# Substitutions in a nanobody against a MerR family regulator

The target was a MerR HTH family regulatory protein from Bacillales.

Target sequence: MRLTASKFAKLADTMARTLRHYRQLGILVPPHKNEKNHYIYVNADFKRLHEIQLLLPKHTMEFLKEAFEVLNSKNNSSLQD

Starting nanobody, numbered sequentially rather than by an antibody scheme: QVQLQESGGGLVQPGGSLRLSCAASGSLARMFLAGWYRQAPGKQRELVAAIDSGGDAGYADSVKGRFTISRDNAKNTVYLQMNSLKPEDTAVYYCTAFELSTLSHYWGQGTQVTVSS

The predicted pose of the binder on its target:
Amino acid sequence: MRLTASKFAKLADTMARTLRHYRQLGILVPPHKNEKNHYIYVNADFKRLHEIQLLLPKHTMEFLKEAFEVLNSKNNSSLQD
Amino acid sequence: QVQLQESGGGLVQPGGSLRLSCAASGSLARMFLAGWYRQAPGKQRELVAAIDSGGDAGYADSVKGRFTISRDNAKNTVYLQMNSLKPEDTAVYYCTAFELSTLSHYWGQGTQVTVSS
């Protein structure tokens, strides 16, 4: 199974912006892109997503999100993924 | 399994400097992210600085140009150099770190920083 971020998000009952945050944080990074330079998620990424959701309490996810924001404060306000 | 221990807090006059240290037990070199929070009485915690495994640092606007986060993997220590301290910097400062391989999040017990004339 090979899915774009939007299709993977729908199947995993999550949001595409959540997947973008996980990629930017490096905790869920799919290894491949298609010929249009879109990230391609595979079956292993479902398992990893479930591990993240089970093992990371809310305060940890807030730390990761806040750390990303201060590390990238000049940029990442732009355009669609 | 990893414990973080902060040190270097204290009482300092406005305009002064302090250097906080956060020593980790065990193998710190695997920390994907580390950072410093602060919490003043009656306020929510605020992330003031973060540093990634590659050494890139980021800061809250309230401390930019005054605070510097760094890490020394050989000493298993994260530092926060705080310069030009102001009374509004008075808080308990907490070290935190995240290890990606285990999905583990660690916290220190905090160190008090008081900036008062």

Every structure and outcome here reflects a computed view of the interface, not a laboratory measurement.

## Candidate 1: Leu33→Gly

Leu33, in the binder's CDR1, lay against target Phe63 and Ala67. When glycine was compared with it for predicted binding, the advantage went to the starting design. The candidate could not be placed reliably on the target, probably because removing the leucine emptied part of a hydrophobic interface.

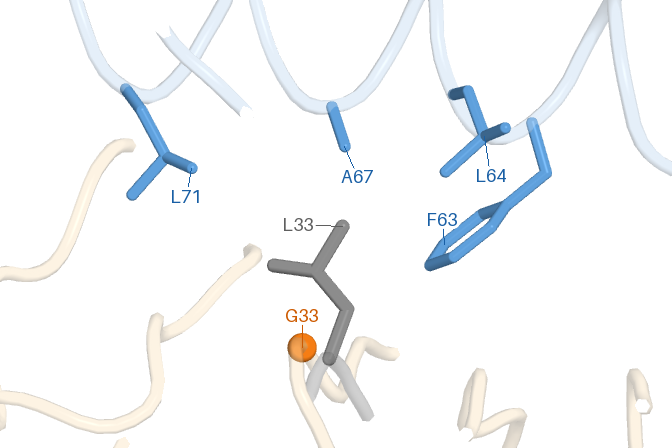
Binder Leu33→Gly near target Phe63, Leu64, Ala67 and Leu71, with the old side chain gray, the new residue orange and the target's residues blue. The close-ups each come from a single predicted structure, whose polar contacts are dashed; the text follows the consensus of the predictions, so the two can differ.

## Candidate 2: Gly35→Glu

Binder Gly35, at the end of CDR1, only grazed target Phe63. There was reason to expect that glutamate here made binding much weaker. No trustworthy arrangement of the complex emerged, but a carboxylate crowded against a phenyl ring would plausibly cost both space and hydration.

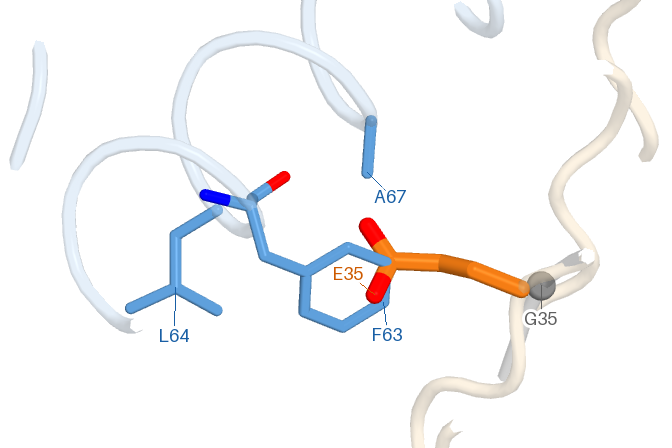
Binder Gly35→Glu, superimposed on the earlier design's pose, beside target Phe63, Leu64 and Ala67.

## Candidate 3: Ala57→Val

Ala57, in the binder's CDR2, made marginal contact with target Leu71. Valine was predicted to be an affinity-neutral change and was not kept. It brushed target Leu71 and Lys74, while binder Leu103 gained contact with target Leu56. Position 57 seemed too peripheral for the extra carbons to matter.

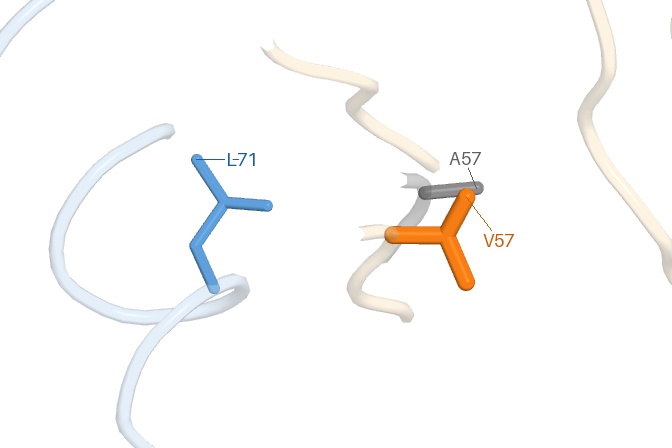
Binder Ala57→Val beside target Leu71.

## Candidate 4: Phe32→Gly

This substitution removed a CDR1 ring that rested on target Leu25. Relative to the working design, predicted binding was essentially unchanged, and phenylalanine stayed. Glycine made no consistent contact, but binder Leu33 reached target Leu25 and binder Phe98 reached target Ile27, which may have offset the loss.

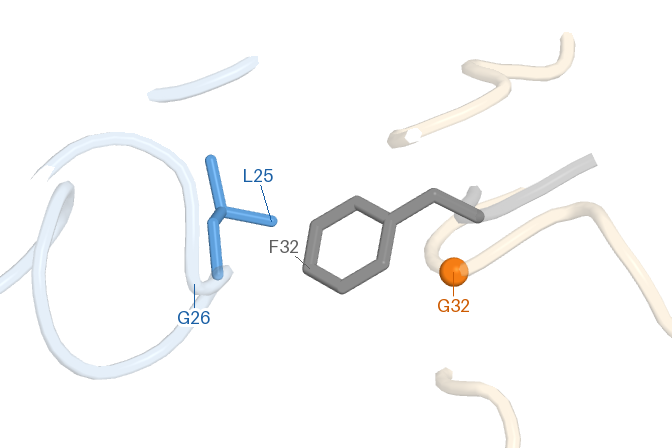
Binder Phe32→Gly beside target Leu25 and Gly26.

## Candidate 5: Gly58→Ser

Gly58, in the binder's CDR2, sat just within reach of target Val70 and Leu71. Against serine, the working design held the advantage in predicted binding. The candidate had no well-defined binding mode. Even a small side chain may have been awkward here, or the backbone may have needed glycine's conformational freedom.

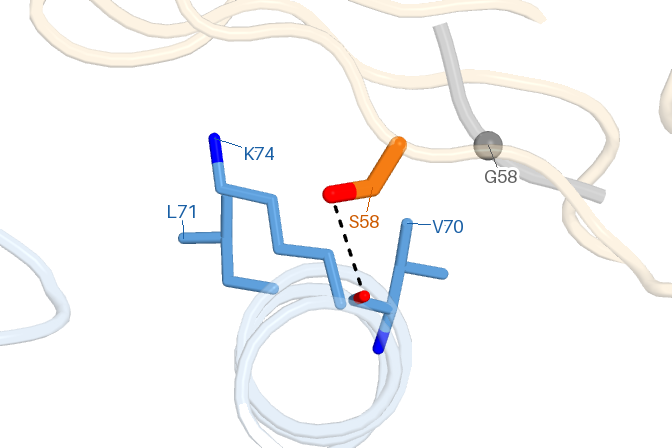
Binder Gly58→Ser near target Val70, Leu71 and Lys74.

## Candidate 6: Phe98→Lys

Phe98, in the binder's CDR3, nestled among target Leu56, Thr60, Phe63 and Leu64. Lysine was expected to make binding weaker. The nanobody's placement became uncertain, presumably because a flexible, charged side chain was a poor substitute for a ring in these largely nonpolar surroundings.

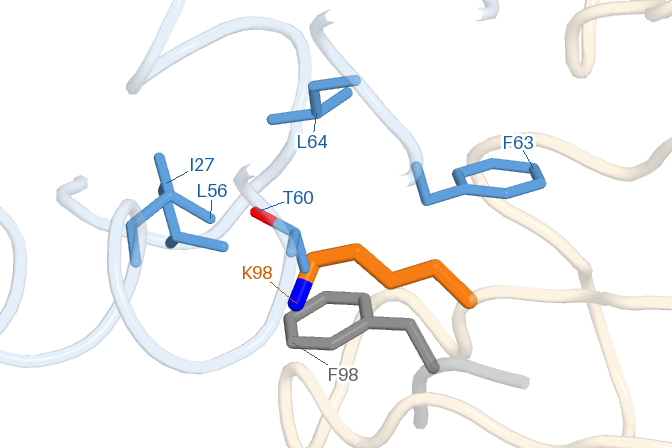
Binder Phe98→Lys among target Ile27, Leu56, Thr60, Phe63 and Leu64.

## Candidate 7: Phe32→Leu

Here the ring of binder Phe32, lying on target Leu25, gave way to a smaller aliphatic group. The change was modelled as affinity-neutral and was not carried forward. Leucine kept the contact with target Leu25, suggesting that aromatic character added little there.

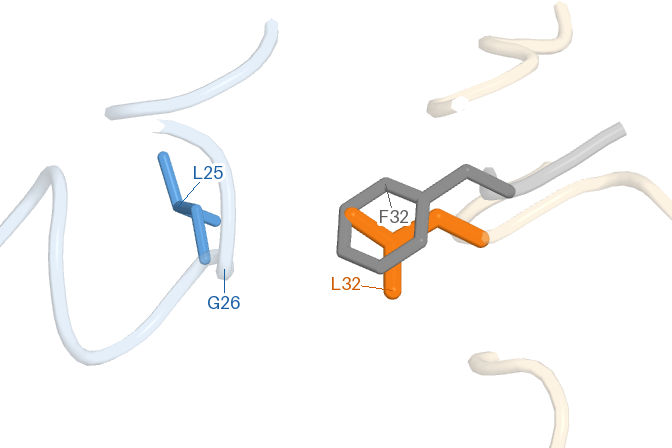
Binder Phe32→Leu beside target Leu25 and Gly26.

## Candidate 8: Gly58→Val

Valine put a branched hydrophobic side chain where binder Gly58 had skimmed target Val70 and Leu71. Relative to the working design, computed binding deteriorated. There was no dependable structure to inspect, but matching the nonpolar character of those neighbours was apparently not enough to replace glycine.

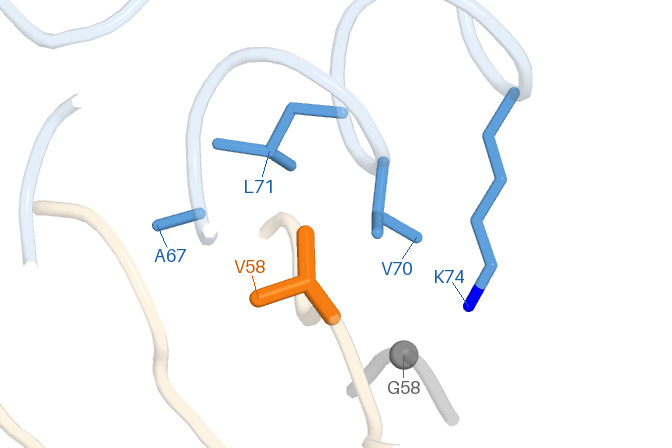
Binder Gly58→Val near target Ala67, Val70, Leu71 and Lys74.

## Candidate 9: Ala50→Leu

Ala50, in the binder's CDR2, sat against target Ala67. Between leucine and the working design, predicted binding favored the working design. The candidate did not settle convincingly on the target. Two facing alanines allow a close approach, and leucine may have wedged the surfaces apart.

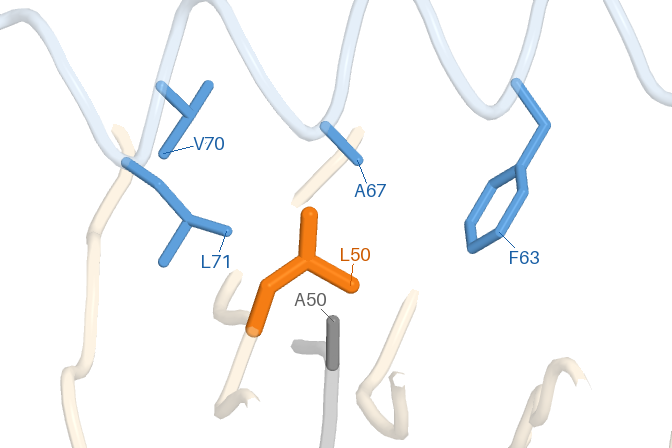
Binder Ala50→Leu near target Phe63, Ala67, Val70 and Leu71.

## Candidate 10: Gly58→Phe

Phenylalanine brought a flat ring to binder position 58, where glycine had lightly met target Val70 and Leu71. There was reason to expect weaker binding. With the complex poorly defined, the cause could only be inferred: as with serine and valine, either space or backbone geometry seemed limiting.

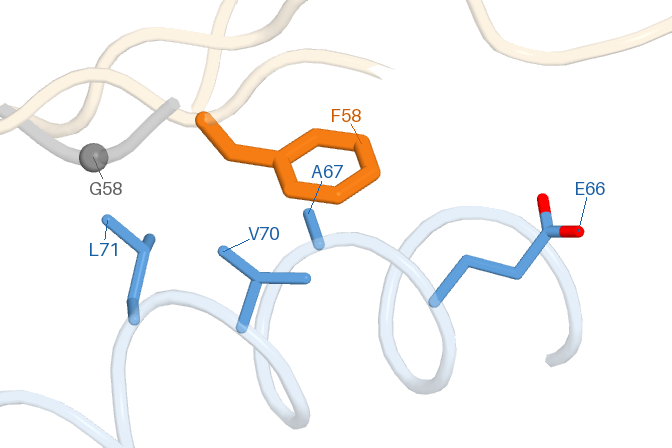
Binder Gly58→Phe near target Glu66, Ala67, Val70 and Leu71.

## Candidate 11: Leu100→Pro

Leu100, in the binder's CDR3, leaned on Ile27 in a target loop. Proline was predicted to be a strongly affinity-enhancing change, and this candidate became the working design.

The proline itself only brushed target Leu25 and Ile27. The gains lay elsewhere: binder Leu33 met target Phe68, binder Phe98 met target Leu25, and binder Leu103 met target Leu56. Proline restricts backbone rotation, so it may have held CDR3 in a shape that seated the surrounding hydrophobic residues better.

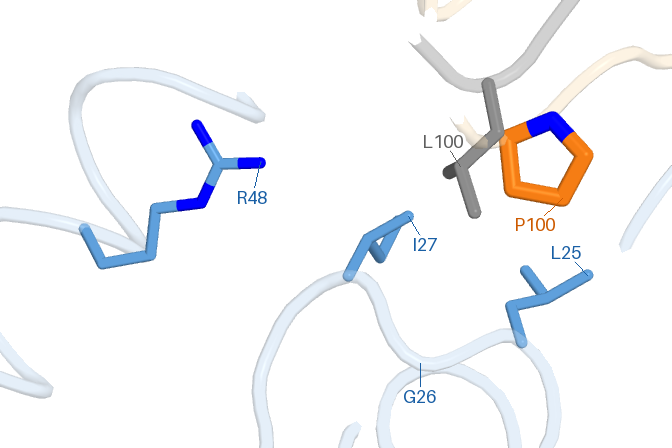
Binder Leu100→Pro near target Leu25, Gly26, Ile27 and Arg48.

## Candidate 12: Phe98→Ile

In the new working design, binder Phe98 touched target Leu25, Leu56, Thr60, Phe63 and Leu64. With isoleucine in its place, predicted binding deteriorated sharply. Isoleucine retained only target Phe63 and Leu64, and binder Leu103 lost contact with target Leu55. Taken with the lysine result, this suggested that the site needed the ring's reach and shape as well as its hydrophobicity.

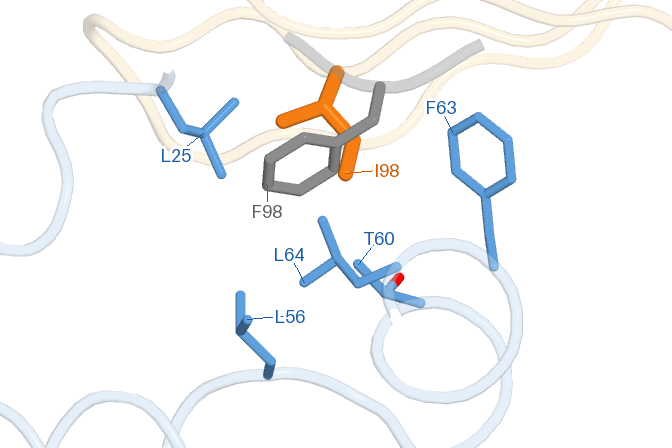
Binder Phe98→Ile among target Leu25, Leu56, Thr60, Phe63 and Leu64.

## Candidate 13: His105→Phe

His105, in the binder's CDR3, lay against target His59, Thr60 and Phe63 and hydrogen-bonded to that threonine. Against phenylalanine, the working design had a large advantage in predicted binding. The new ring touched the same residues but could not form the hydrogen bond, making that polar interaction the likeliest source of the difference.

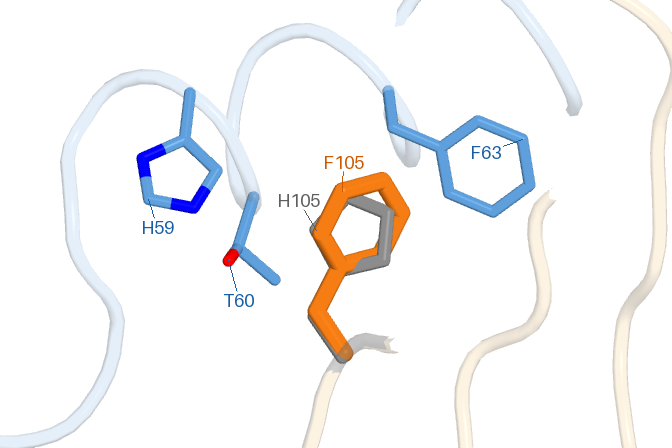
Binder His105→Phe beside target His59, Thr60 and Phe63.

## Candidate 14: Phe32→Gly

Binder Phe32 still rested on target Leu25, and its ring was now removed with binder Pro100 in place. There was reason to expect stronger binding, and the candidate became the working design.

Glycine kept only a glancing contact with target Leu25, so the contacts did not explain the gain. Perhaps the ring had become a hindrance once binder Phe98 also reached that leucine. The same substitution had been neutral in the starting design, so its predicted value depended on the proline.

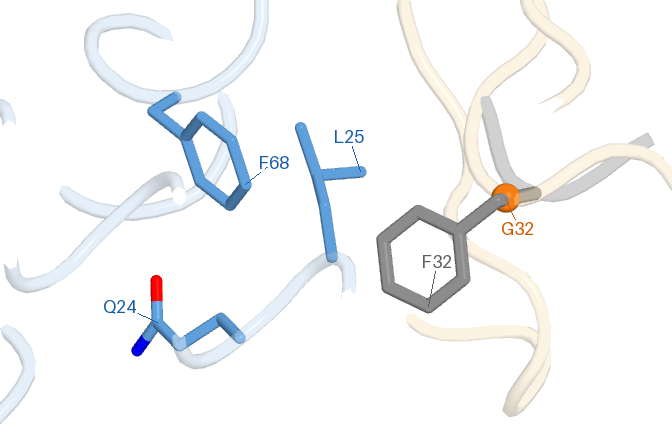
Binder Phe32→Gly near target Gln24, Leu25 and Phe68.

## Candidate 15: Gly58→Arg

A long, charged side chain replaced binder Gly58 at the fringe of target Val70 and Leu71. This was modelled as a strongly affinity-reducing change.

Arginine lay along target Leu71 and Asn72, and new backbone hydrogen bonds joined binder Ala57 to target Lys74 and binder Tyr59 to target Asn72. Binder Leu47 also reached target Leu71, but binder Phe98 lost target Phe63. Accommodating a side chain here seemed to rearrange the edge of the interface at the expense of its centre.

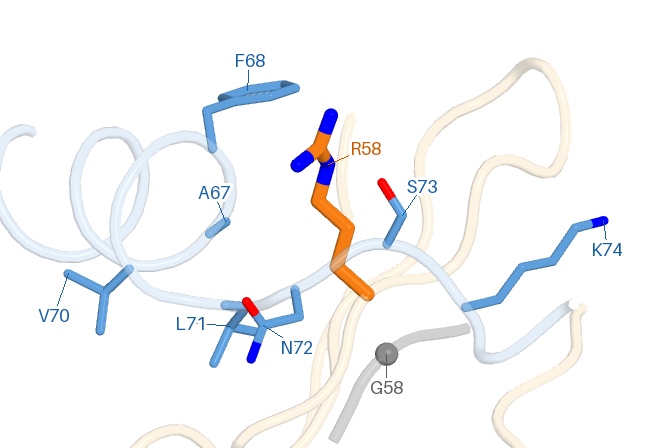
Binder Gly58→Arg near target Val70, Leu71, Asn72 and Lys74.

## Candidate 16: Thr96→Ile

Thr96, at the base of the binder's CDR3, contacted target Phe63, and isoleucine exchanged its hydroxyl for an ethyl group. Relative to the working design, predicted binding deteriorated greatly.

The contact with target Phe63 survived, and binder Tyr37 gained packing against target Glu66, but binder Pro100 lost target Leu25. The extra bulk may have shifted CDR3, or the hydroxyl may have supported its conformation.

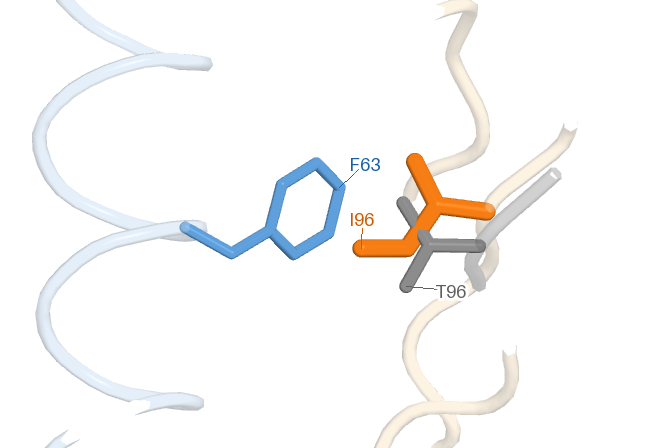
Binder Thr96→Ile beside target Phe63.

## The final design

The best design carried Leu100→Pro and Phe32→Gly. It was predicted to bind far better than the starting nanobody, with a confidently modelled interface.

Final sequence: QVQLQESGGGLVQPGGSLRLSCAASGSLARMGLAGWYRQAPGKQRELVAAIDSGGDAGYADSVKGRFTISRDNAKNTVYLQMNSLKPEDTAVYYCTAFEPSTLSHYWGQGTQVTVSS

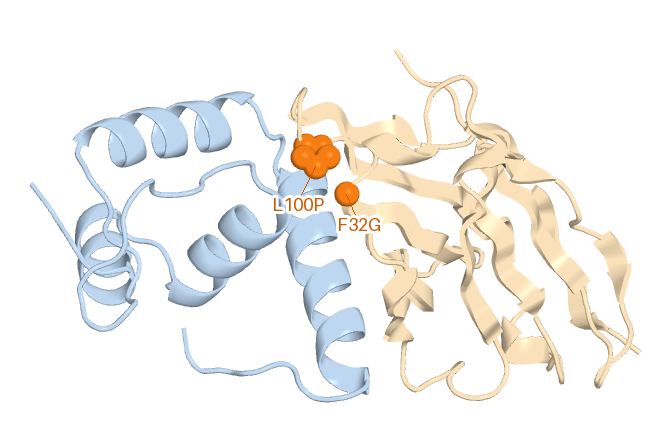
The whole final complex, with the target pale blue, the binder pale orange and the substituted binder residues Gly32 and Pro100 as orange spheres.

## What this target wants from a binder

The predictions favored close hydrophobic packing around the target helix bearing Phe63, Leu64 and Ala67. Binder Leu33 and Phe98 covered this surface and extended to target Leu25, with position 33 preferring leucine to glycine and position 98 preferring its aromatic ring. Binder Leu47 lay on the same helix, while binder Leu103 covered target Ile27, Ile52, Leu55 and Leu56, although neither was varied.

Hydrogen bonds ran from binder His105 to target Thr60 and from binder Tyr37, also never varied, to target Glu66. Within the binder, the predictions favored a ring able to hydrogen-bond at 105, threonine at 96, a small residue at 50, and glycine at 35 and 58. They also favored proline at 100, probably for loop shape, and glycine at 32 once that proline was present.

The changes they argued against were charge beside target Phe63, added bulk where the binder approached the helix closely, and purely hydrophobic replacements for binder Thr96 or His105. Extra contacts at the rim brought no predicted benefit when central packing was lost with them.